Engineer: How does a small protein grip a mostly helical surface where flexible, positively charged arginines lie among acidic, aromatic and aliphatic side chains? That is the problem at this site on a bacterial DUF3263 domain-containing protein.

The target sequence is MPLSERDLAILAFEAEWRRHAGAKEEAIRADLGMSPARYYQLLGRLIDTAEAQAHDPMLVKRLRRLHDERARARSDSAAGGRSL

The starting minibinder, 94 residues long, is PSERERALLEYIRALEEFDEIERSEEYAELRRLLREVRRVAERIARNGDFSERSLRELKRALDEAWRYVERALGGGSFGQFLDYMERVFERIAA

In silico complex, binder last:
């Protein structure tokens, strides 16, 4: 399925966002007219699509790498803090 | 309402939105896990029970969803959503 205008806006916003998360969530509401929960839910679905991968492969790769880094950090914390 | 009560309402609304629009069979297990998070969050809201025990129960339910995403869905799928939920949880627990 081709990317919708909403899909393109989400990908463009994510690609350009550089500030901390609190300001991002306010901007999501103001600029995209959606809740942060819906934005992140749609983004999660979108980066799994072949269409998003084809549109901005570096963004999709970056988001997957950041997830892996956060997952490791969470695992280390859950397993007893900073023992490693 | 207090800040923790507002944060809990935001948390519940986020879970409601997920459940309303995420219908794909490939995400059925994530939906099940997030419905459990929602049930716990709604019980806390109904009872006004922000005890350490209740908050630990909510945290454990969210951690189950995290483990599933990491183990089964691979890559960055929904990690941004769960990070957002973690930030809201910190406001509930503060």
């Amino acid at each position: 399925m081709p990317l919708s205008e909403r899909d393109l806006a989400i990908l463009a916003f994510e690609a350009e966002w550089r500030r901390h998360a609190g300001a991002k969530e306010e901007a999501i509401r103001a600029d995209l007219g959606m809740s942060p929960a819906r934005y992140y839910q749609l983004l999660g679905r979108l980066i799994d699509t072949a269409e998003a991968q084809a549109h901005d492969p570096m963004l999709v790769k970056r988001l997957r790498r950041l997830h892996d880094e956060r997952a490791r950090a969470r695992s280390d914390s859950a397993a007893g803090g900073r023992s490693l | 309402p207090s800040e923790r009560e507002r944060a809990l309402l935001e948390y519940i609304r986020a879970l409601e939105e997920f459940d309303e629009i995420e219908r794909s069979e490939e995400y059925a297990e994530l939906r099940r896990l997030l419905r459990e998070v929602r049930r716990v969050a709604e019980r806390i809201a109904r009872n006004g029970d922000f005890s350490e025990r209740s908050l630990r129960e909510l945290k454990r339910a969210l951690d189950e969803a995290w483990r599933y995403v990491e183990r089964a869905l691979g890559g960055g799928s929904f990690g941004q959503f769960l990070d957002y939920m973690e930030r809201v949880f910190e406001r509930i627990a503060a």

Analyst: Burying a charged group is costly unless it finds a partner, so a binder has to balance nonpolar packing against charge pairing. Every effect on binding here comes from a computed assessment of the interface rather than an experiment, and the structures are computed too.

Engineer: What does E70W+G76W do to the binder?

Analyst: Predicted affinity stays about the same. In helix 3, W70 rests on the target's A71 as the glutamate does. In the loop, W76 covers target I47, R64 and H67, which glycine only grazes, yet the added contact brings no net benefit. Only improvements are carried forward, so the starting design remains the parent sequence.

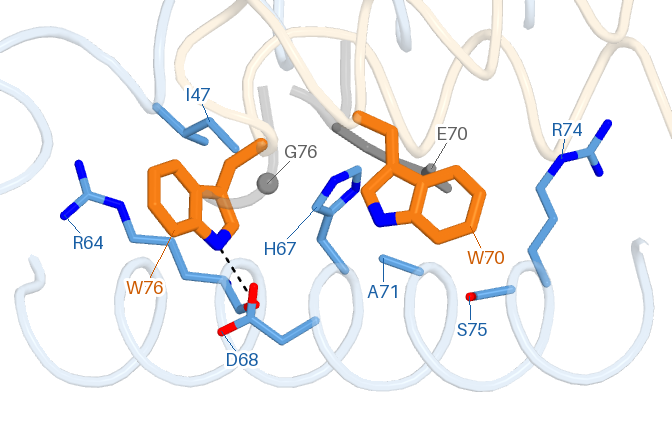
G76W and E70W near target I47, R64, H67 and A71, with old side chains gray, new ones orange and target residues blue. These views use one predicted model apiece and draw its polar contacts as dashes; the text counts only contacts that most of the models share.

Engineer: And E17R+Y84M?

Analyst: The modelled interface deteriorates sharply, and the candidate cannot be placed reliably. In the parent sequence, E17 hydrogen-bonds to target S35, while Y84 in helix 4 lies against target E25, P36, A37 and Y40. Losing that ring could matter, as could adding a positive charge near target R38.

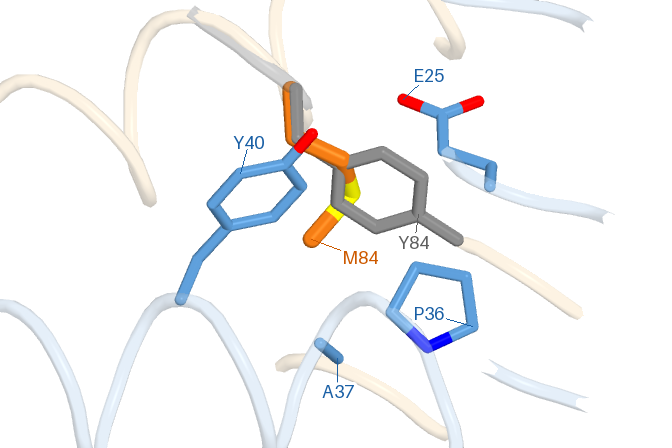
Y84M laid onto the parent sequence's pose, beside target E25, P36, A37 and Y40.

Engineer: How does E22Y+F78N fare?

Analyst: It is predicted to be harmless, with no gain. Position 22 trades a salt bridge to target R45 for packing against Q41 and R45 and a hydrogen bond to the Q41 backbone. N78 loses phenylalanine's contact with those same target residues, so one ring may be standing in for the other.

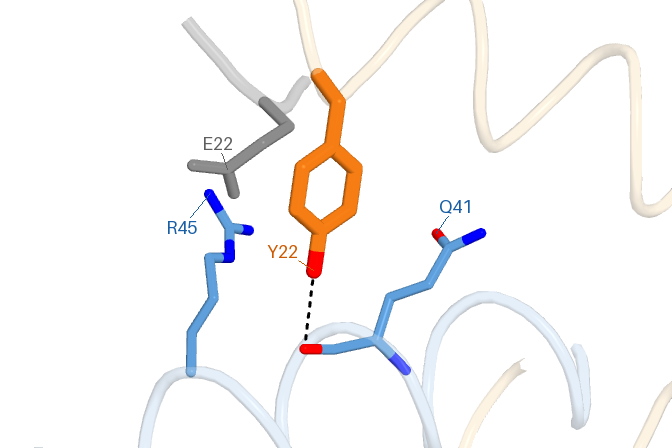
E22Y beside target Q41 and R45.

Engineer: What about E17L+I21L, in helix 1?

Analyst: The modelled interface holds level. L17 exchanges the hydrogen bond to target S35 for contact with A37 and R38, and L21 keeps target Q41 but leaves R38. Binder F81 also slips off target A37, so contact seems merely redistributed.

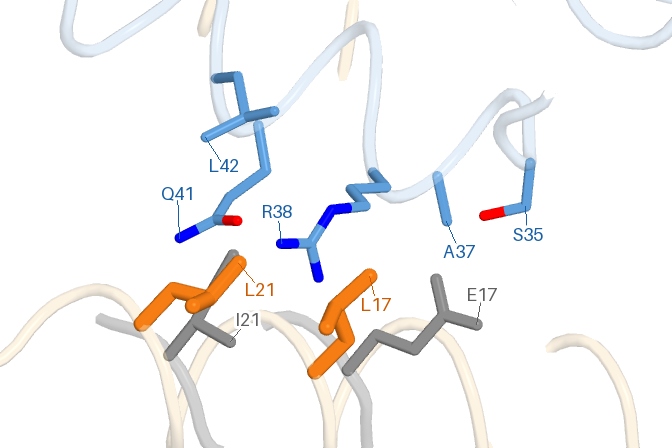
E17L and I21L with target S35, A37, R38 and Q41.

Engineer: What happens with F18I+G76N?

Analyst: This pair is predicted to improve binding, and the candidate becomes the parent sequence. I18 in helix 1 still touches target Q41, and N76, like glycine, only brushes the surface. Binder Q80 gains contact with target G44, but other interactions lapse, including the salt bridge from binder D63 to target R74. The contacts do not readily explain the gain.

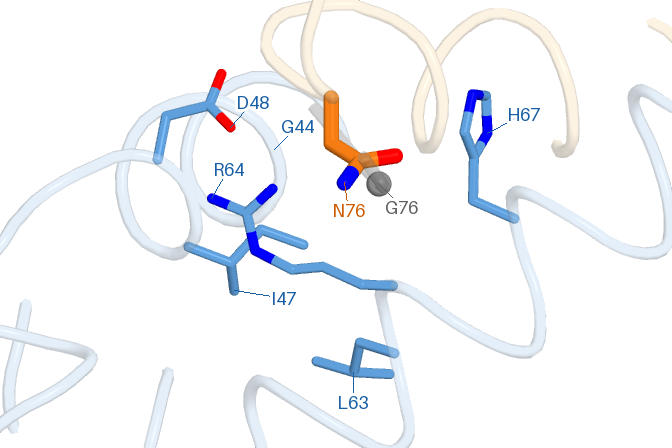
G76N near target G44, D48, R64 and H67.

Engineer: And Y84F+R87V on that background?

Analyst: Predicted affinity is essentially unchanged. F84 keeps the ring against target P36, A37 and Y40 and reaches E25, suggesting that the hydroxyl is dispensable here. V87 gives up a hydrogen bond to target Y40, while binder R91 pairs with target E25, perhaps compensating.

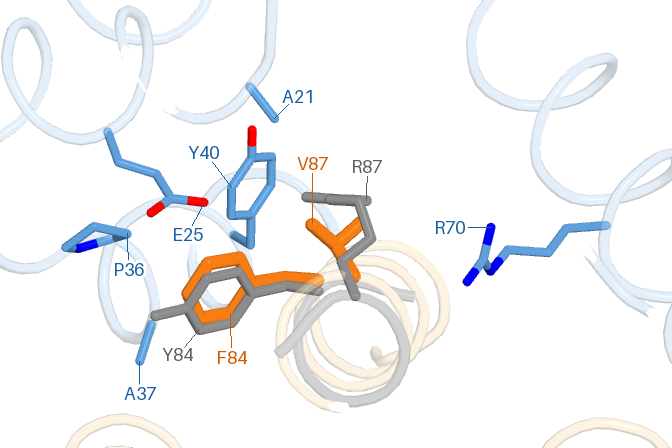
Y84F and R87V with target E25, P36, A37 and Y40.

Engineer: What comes of adding charges with N76D+G79K?

Analyst: They are predicted to be neutral for binding. Both positions go from glancing to steady contact, with K79 on target H67 and D76 touching target I47 and forming a salt bridge with R64. But D76 also sits near the target's acidic D48, where repulsion may offset the gains despite a backbone hydrogen bond.

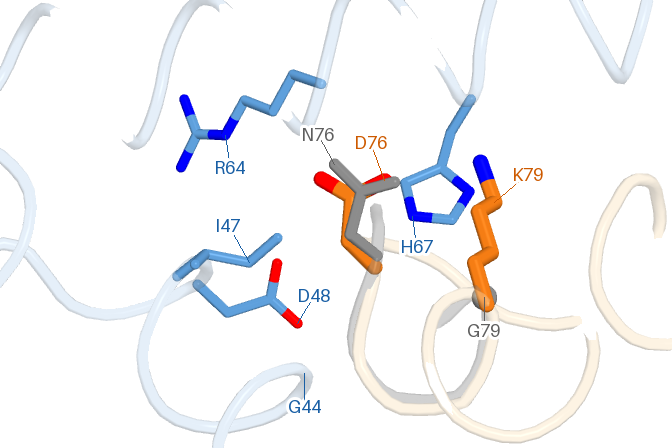
N76D and G79K near target I47, D48, R64 and H67.

Engineer: How about E70F+Y84N?

Analyst: Predicted affinity decreases steeply, and no dependable pose emerges. Binder E70 only skims target A71 and R74 in the parent sequence, whereas Y84 is well seated on target P36, A37 and Y40. Both candidates lacking a ring at 84 share this fate, which implicates the ring, though neither isolates it.

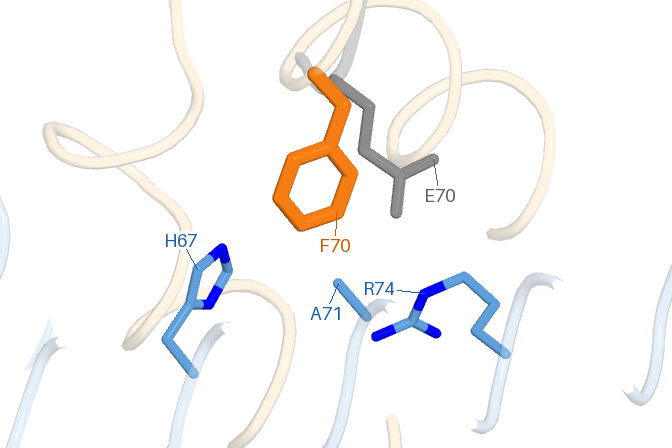
E70F laid onto the parent sequence's pose, near target H67, A71 and R74.

Engineer: What does W66I+Q80L do?

Analyst: It is predicted to boost binding, and both edits join the parent sequence. In helix 4, L80 keeps glutamine's contacts with target L43 and G44, leaves Y40, and adds I47 and H67. Leucine plausibly suits this largely nonpolar patch better than an amide does. In helix 3, the smaller I66 keeps target R74 but releases H67, which binder D83 now touches. Either edit could contribute.

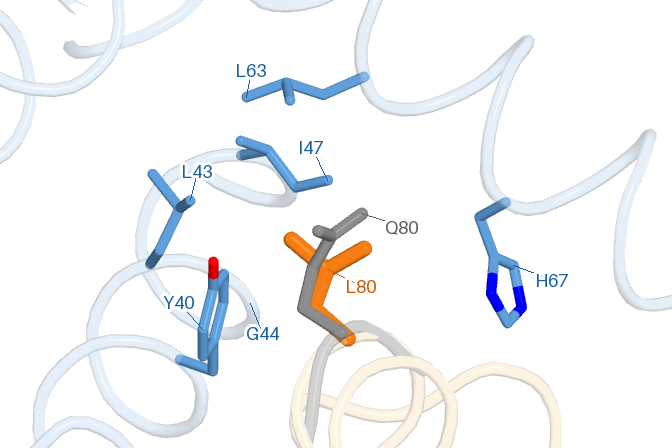
Q80L among target Y40, L43, G44, I47 and H67.

Engineer: And E17K+E70P?

Analyst: That combination is predicted to be harmful. Neither new residue holds a target contact, so the salt bridge from binder E70 to target R74 in this parent sequence disappears. Proline may also distort helix 3, and lysine may be unwelcome near target R38.

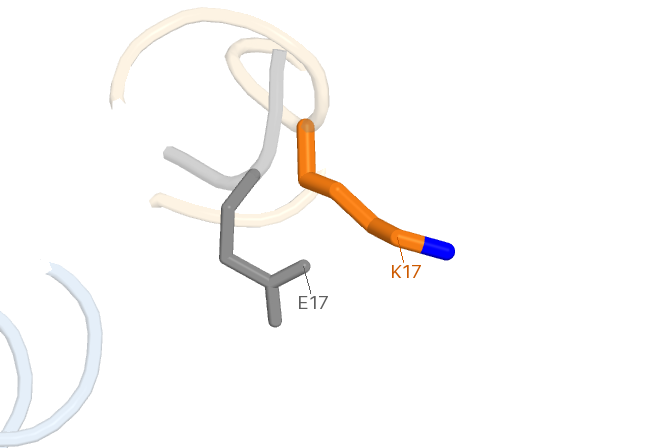
E17K with the old binder laid onto the new pose and no target residue close enough to draw.

Engineer: What is the outcome for D63F+L82F?

Analyst: Predicted affinity increases, making this the parent sequence. D63 has no lasting target contact by now, but F63 lies against target R74, and aromatic faces generally interact well with arginine. Position 82 stays off the target before and after, so any effect there is probably indirect. Binder L80 also gains target Y40, while binder E86 loses its salt bridge to target R70.

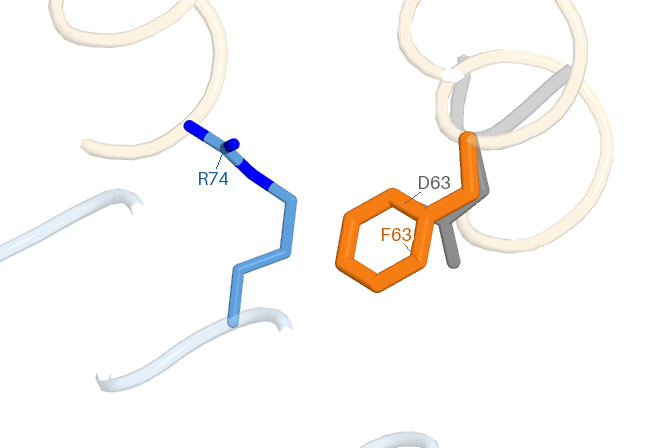
D63F beside target R74.

Engineer: What about E86M+E90Q, along helix 4?

Analyst: It is predicted to diminish binding greatly. Binder E86 lies against target R70 and R74 and pairs with the latter, while binder E90 pairs with target R70. Methionine hardly reaches R74, and glutamine holds no contact. Removing both negative charges probably leaves these arginines poorly compensated.

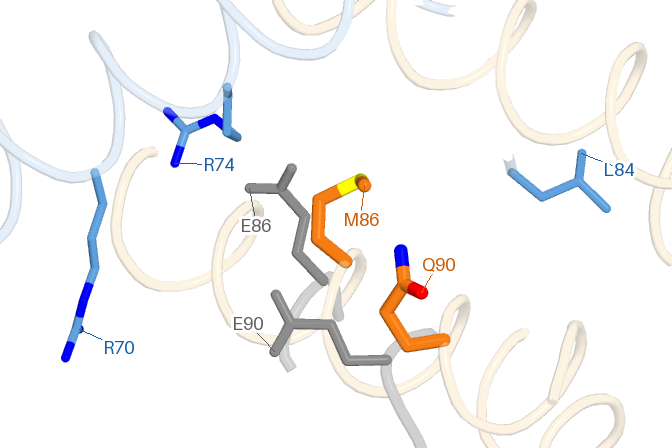
E86M and E90Q with target R70, R74 and L84.

Engineer: How does Y84F+E90G compare?

Analyst: The modelled interface deteriorates. F84 retains tyrosine's contacts and adds target A37, but G90 loses the salt bridge to target R70. Since Y84F is tolerated in an earlier pairing, suspicion falls on glycine, which both removes a charge and tends to destabilize helices.

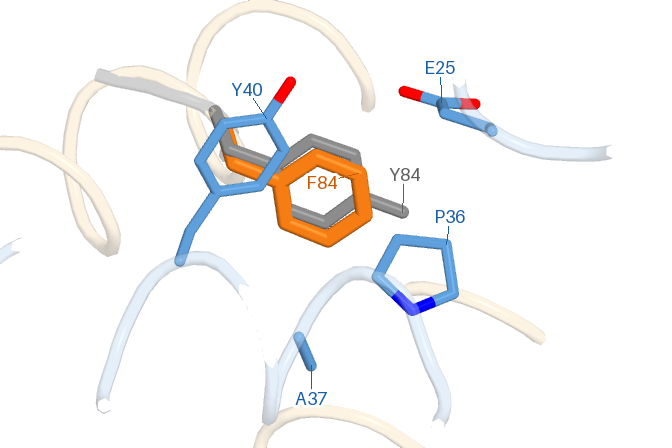
Y84F against target E25, P36, A37 and Y40.

Engineer: And E22F+L80Y?

Analyst: This candidate is predicted to impair binding severely. F22 replaces a hydrogen bond to target Q41 with packing. Y80 keeps leucine's neighbors and hydrogen-bonds to the backbone of target L63, but binder F63, F78 and D83 lose their packing against target R74, Q41 and H67, respectively. The larger ring may be wedging the surfaces apart.

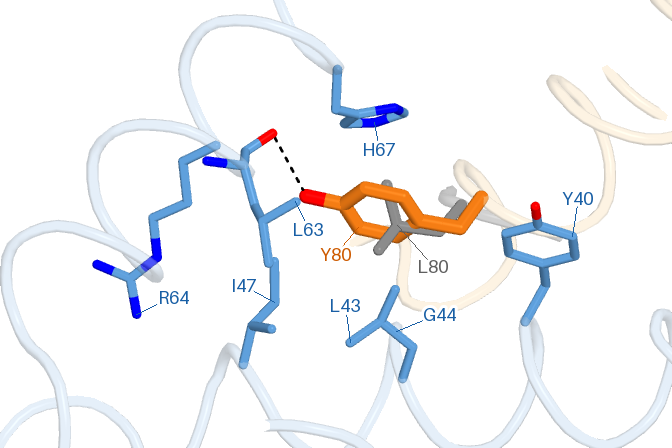
L80Y among target Y40, L43, G44, I47, L63 and H67.

Engineer: What follows from I21V+F63Y?

Analyst: Predicted affinity barely moves. The shorter V21 draws back from target R38, while Y63 meets target R74 as phenylalanine does. Either ring appears acceptable there.

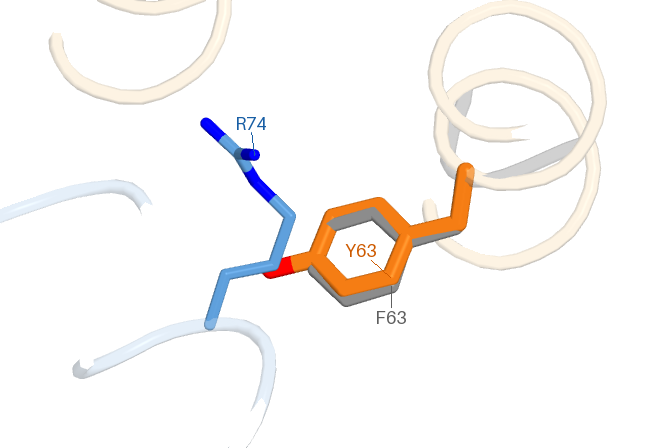
F63Y beside target R74.

Engineer: What about F81Y+D83Q?

Analyst: The modelled interface deteriorates markedly. Y81 keeps the contact with target A37. Binder D83 hydrogen-bonds to target H67, touches R70 and forms a salt bridge with R74, whereas Q83 retains only the R70 contact. Binder L80 also loses target I47. The missing aspartate is the likelier cause, though the new hydroxyl at 81 could carry a cost.

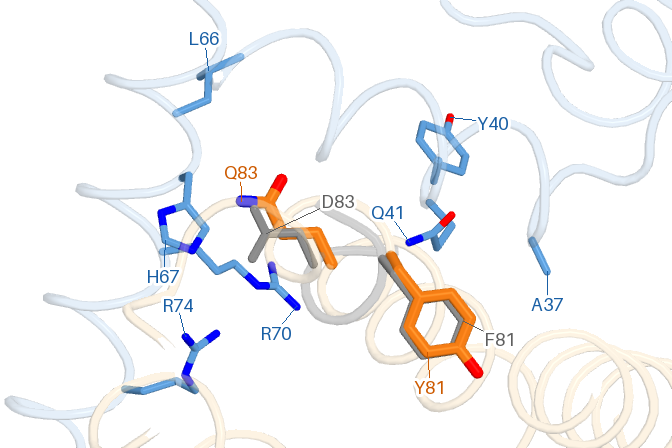
D83Q and F81Y with target A37, H67, R70 and R74.

Engineer: How does E22L+F78N turn out?

Analyst: It is predicted to be harmless, though no help. The hydrogen bond from binder E22 and the packing from F78, both to target Q41, dwindle to faint contact. With no replacement ring this time, the result suggests that neither interaction contributes much.

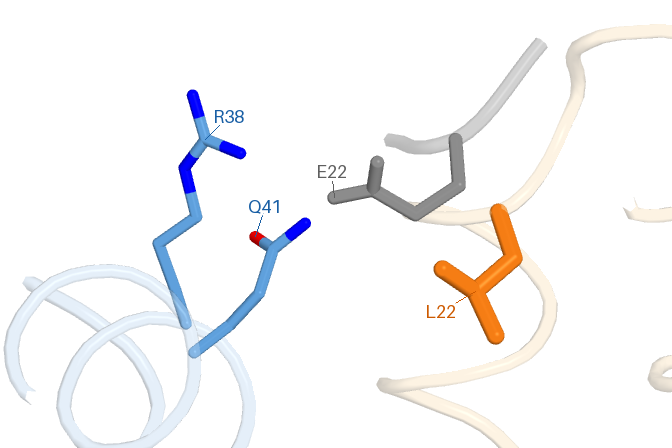
E22L near target R38 and Q41.

Engineer: And F63E+D83N?

Analyst: Predicted affinity decreases. E63 loses the ring's contact with target R74 and forms no salt bridge, despite its complementary charge. N83 still touches target R70, but loses H67 and offers R74 a hydrogen bond in place of an ion pair. Both losses may count.

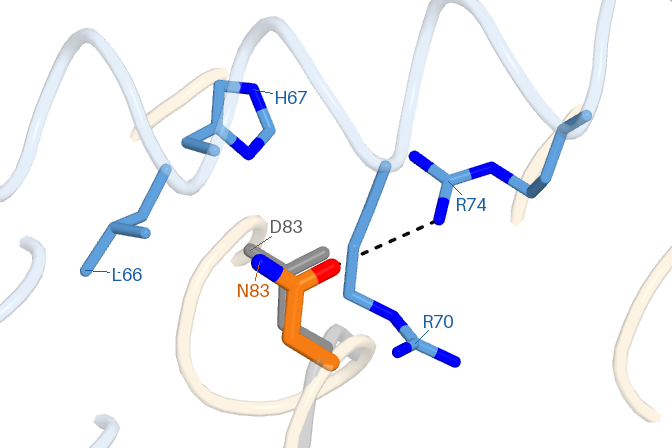
D83N with target H67, R70 and R74.

Engineer: What does E86D+R87Y do?

Analyst: The modelled interface is about as good as before. D86 packs less but preserves the salt bridge to target R74. Y87 trades a hydrogen bond to target Y40 for contact with E25, and removes a positive charge near target R70. That relief may balance the salt bridges lost from binder E70 and E90, which do not appear indispensable.

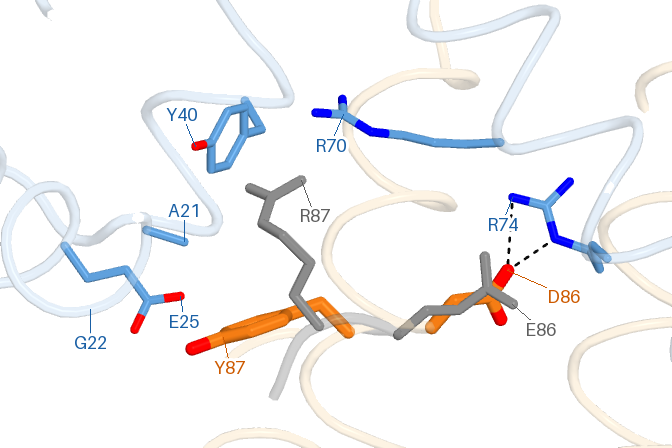
E86D and R87Y with target E25, Y40, R70 and R74.

Engineer: Which design is best overall?

Analyst: It is the one carrying F18I+G76N, W66I+Q80L and D63F+L82F. Its predicted affinity increases greatly over the start, and its interface is modelled with confidence.

Its sequence is PSERERALLEYIRALEEIDEIERSEEYAELRRLLREVRRVAERIARNGDFSERSLRELKRALFEAIRYVERALGGNSFGLFFDYMERVFERIAA

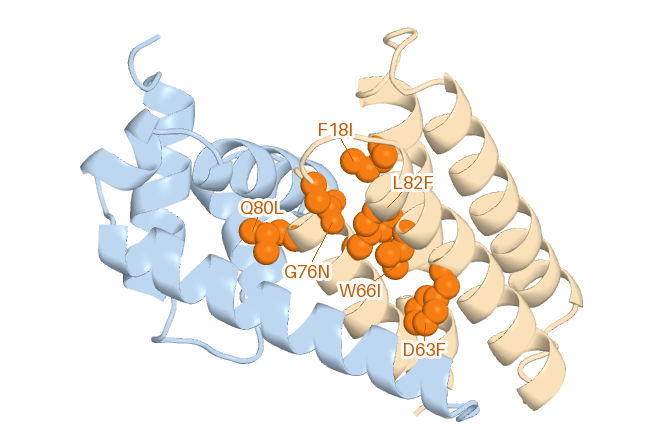
The whole final complex, with the target pale blue, the binder pale orange and side chains that differ from the start as orange spheres.

Engineer: So what does this target want from a binder?

Analyst: The edits come in pairs, so individual roles are inferred, but the predictions favor an interface carried by binder helix 4. They favor leucine at 80 against target L43, G44 and I47, and an aromatic ring at 84 against target P36 and Y40. Facing target H67, R70 and R74, they favor an acidic stripe of aspartate at 83, either acid at 86 and, less certainly, glutamate at 90. From helix 3, a ring at 63 and isoleucine at 66 suit target R74. Binder I18 and N76 help as a pair for unclear reasons, while positions 21, 22, 78 and 87 tolerate some variety.

The predictions argue against removing the ring at 84, neutralizing the acidic stripe, enlarging 80 to tyrosine, or putting proline or glycine into the contacting helices. They favor side chains that fit their patch in size and charge over those that simply touch more of the target.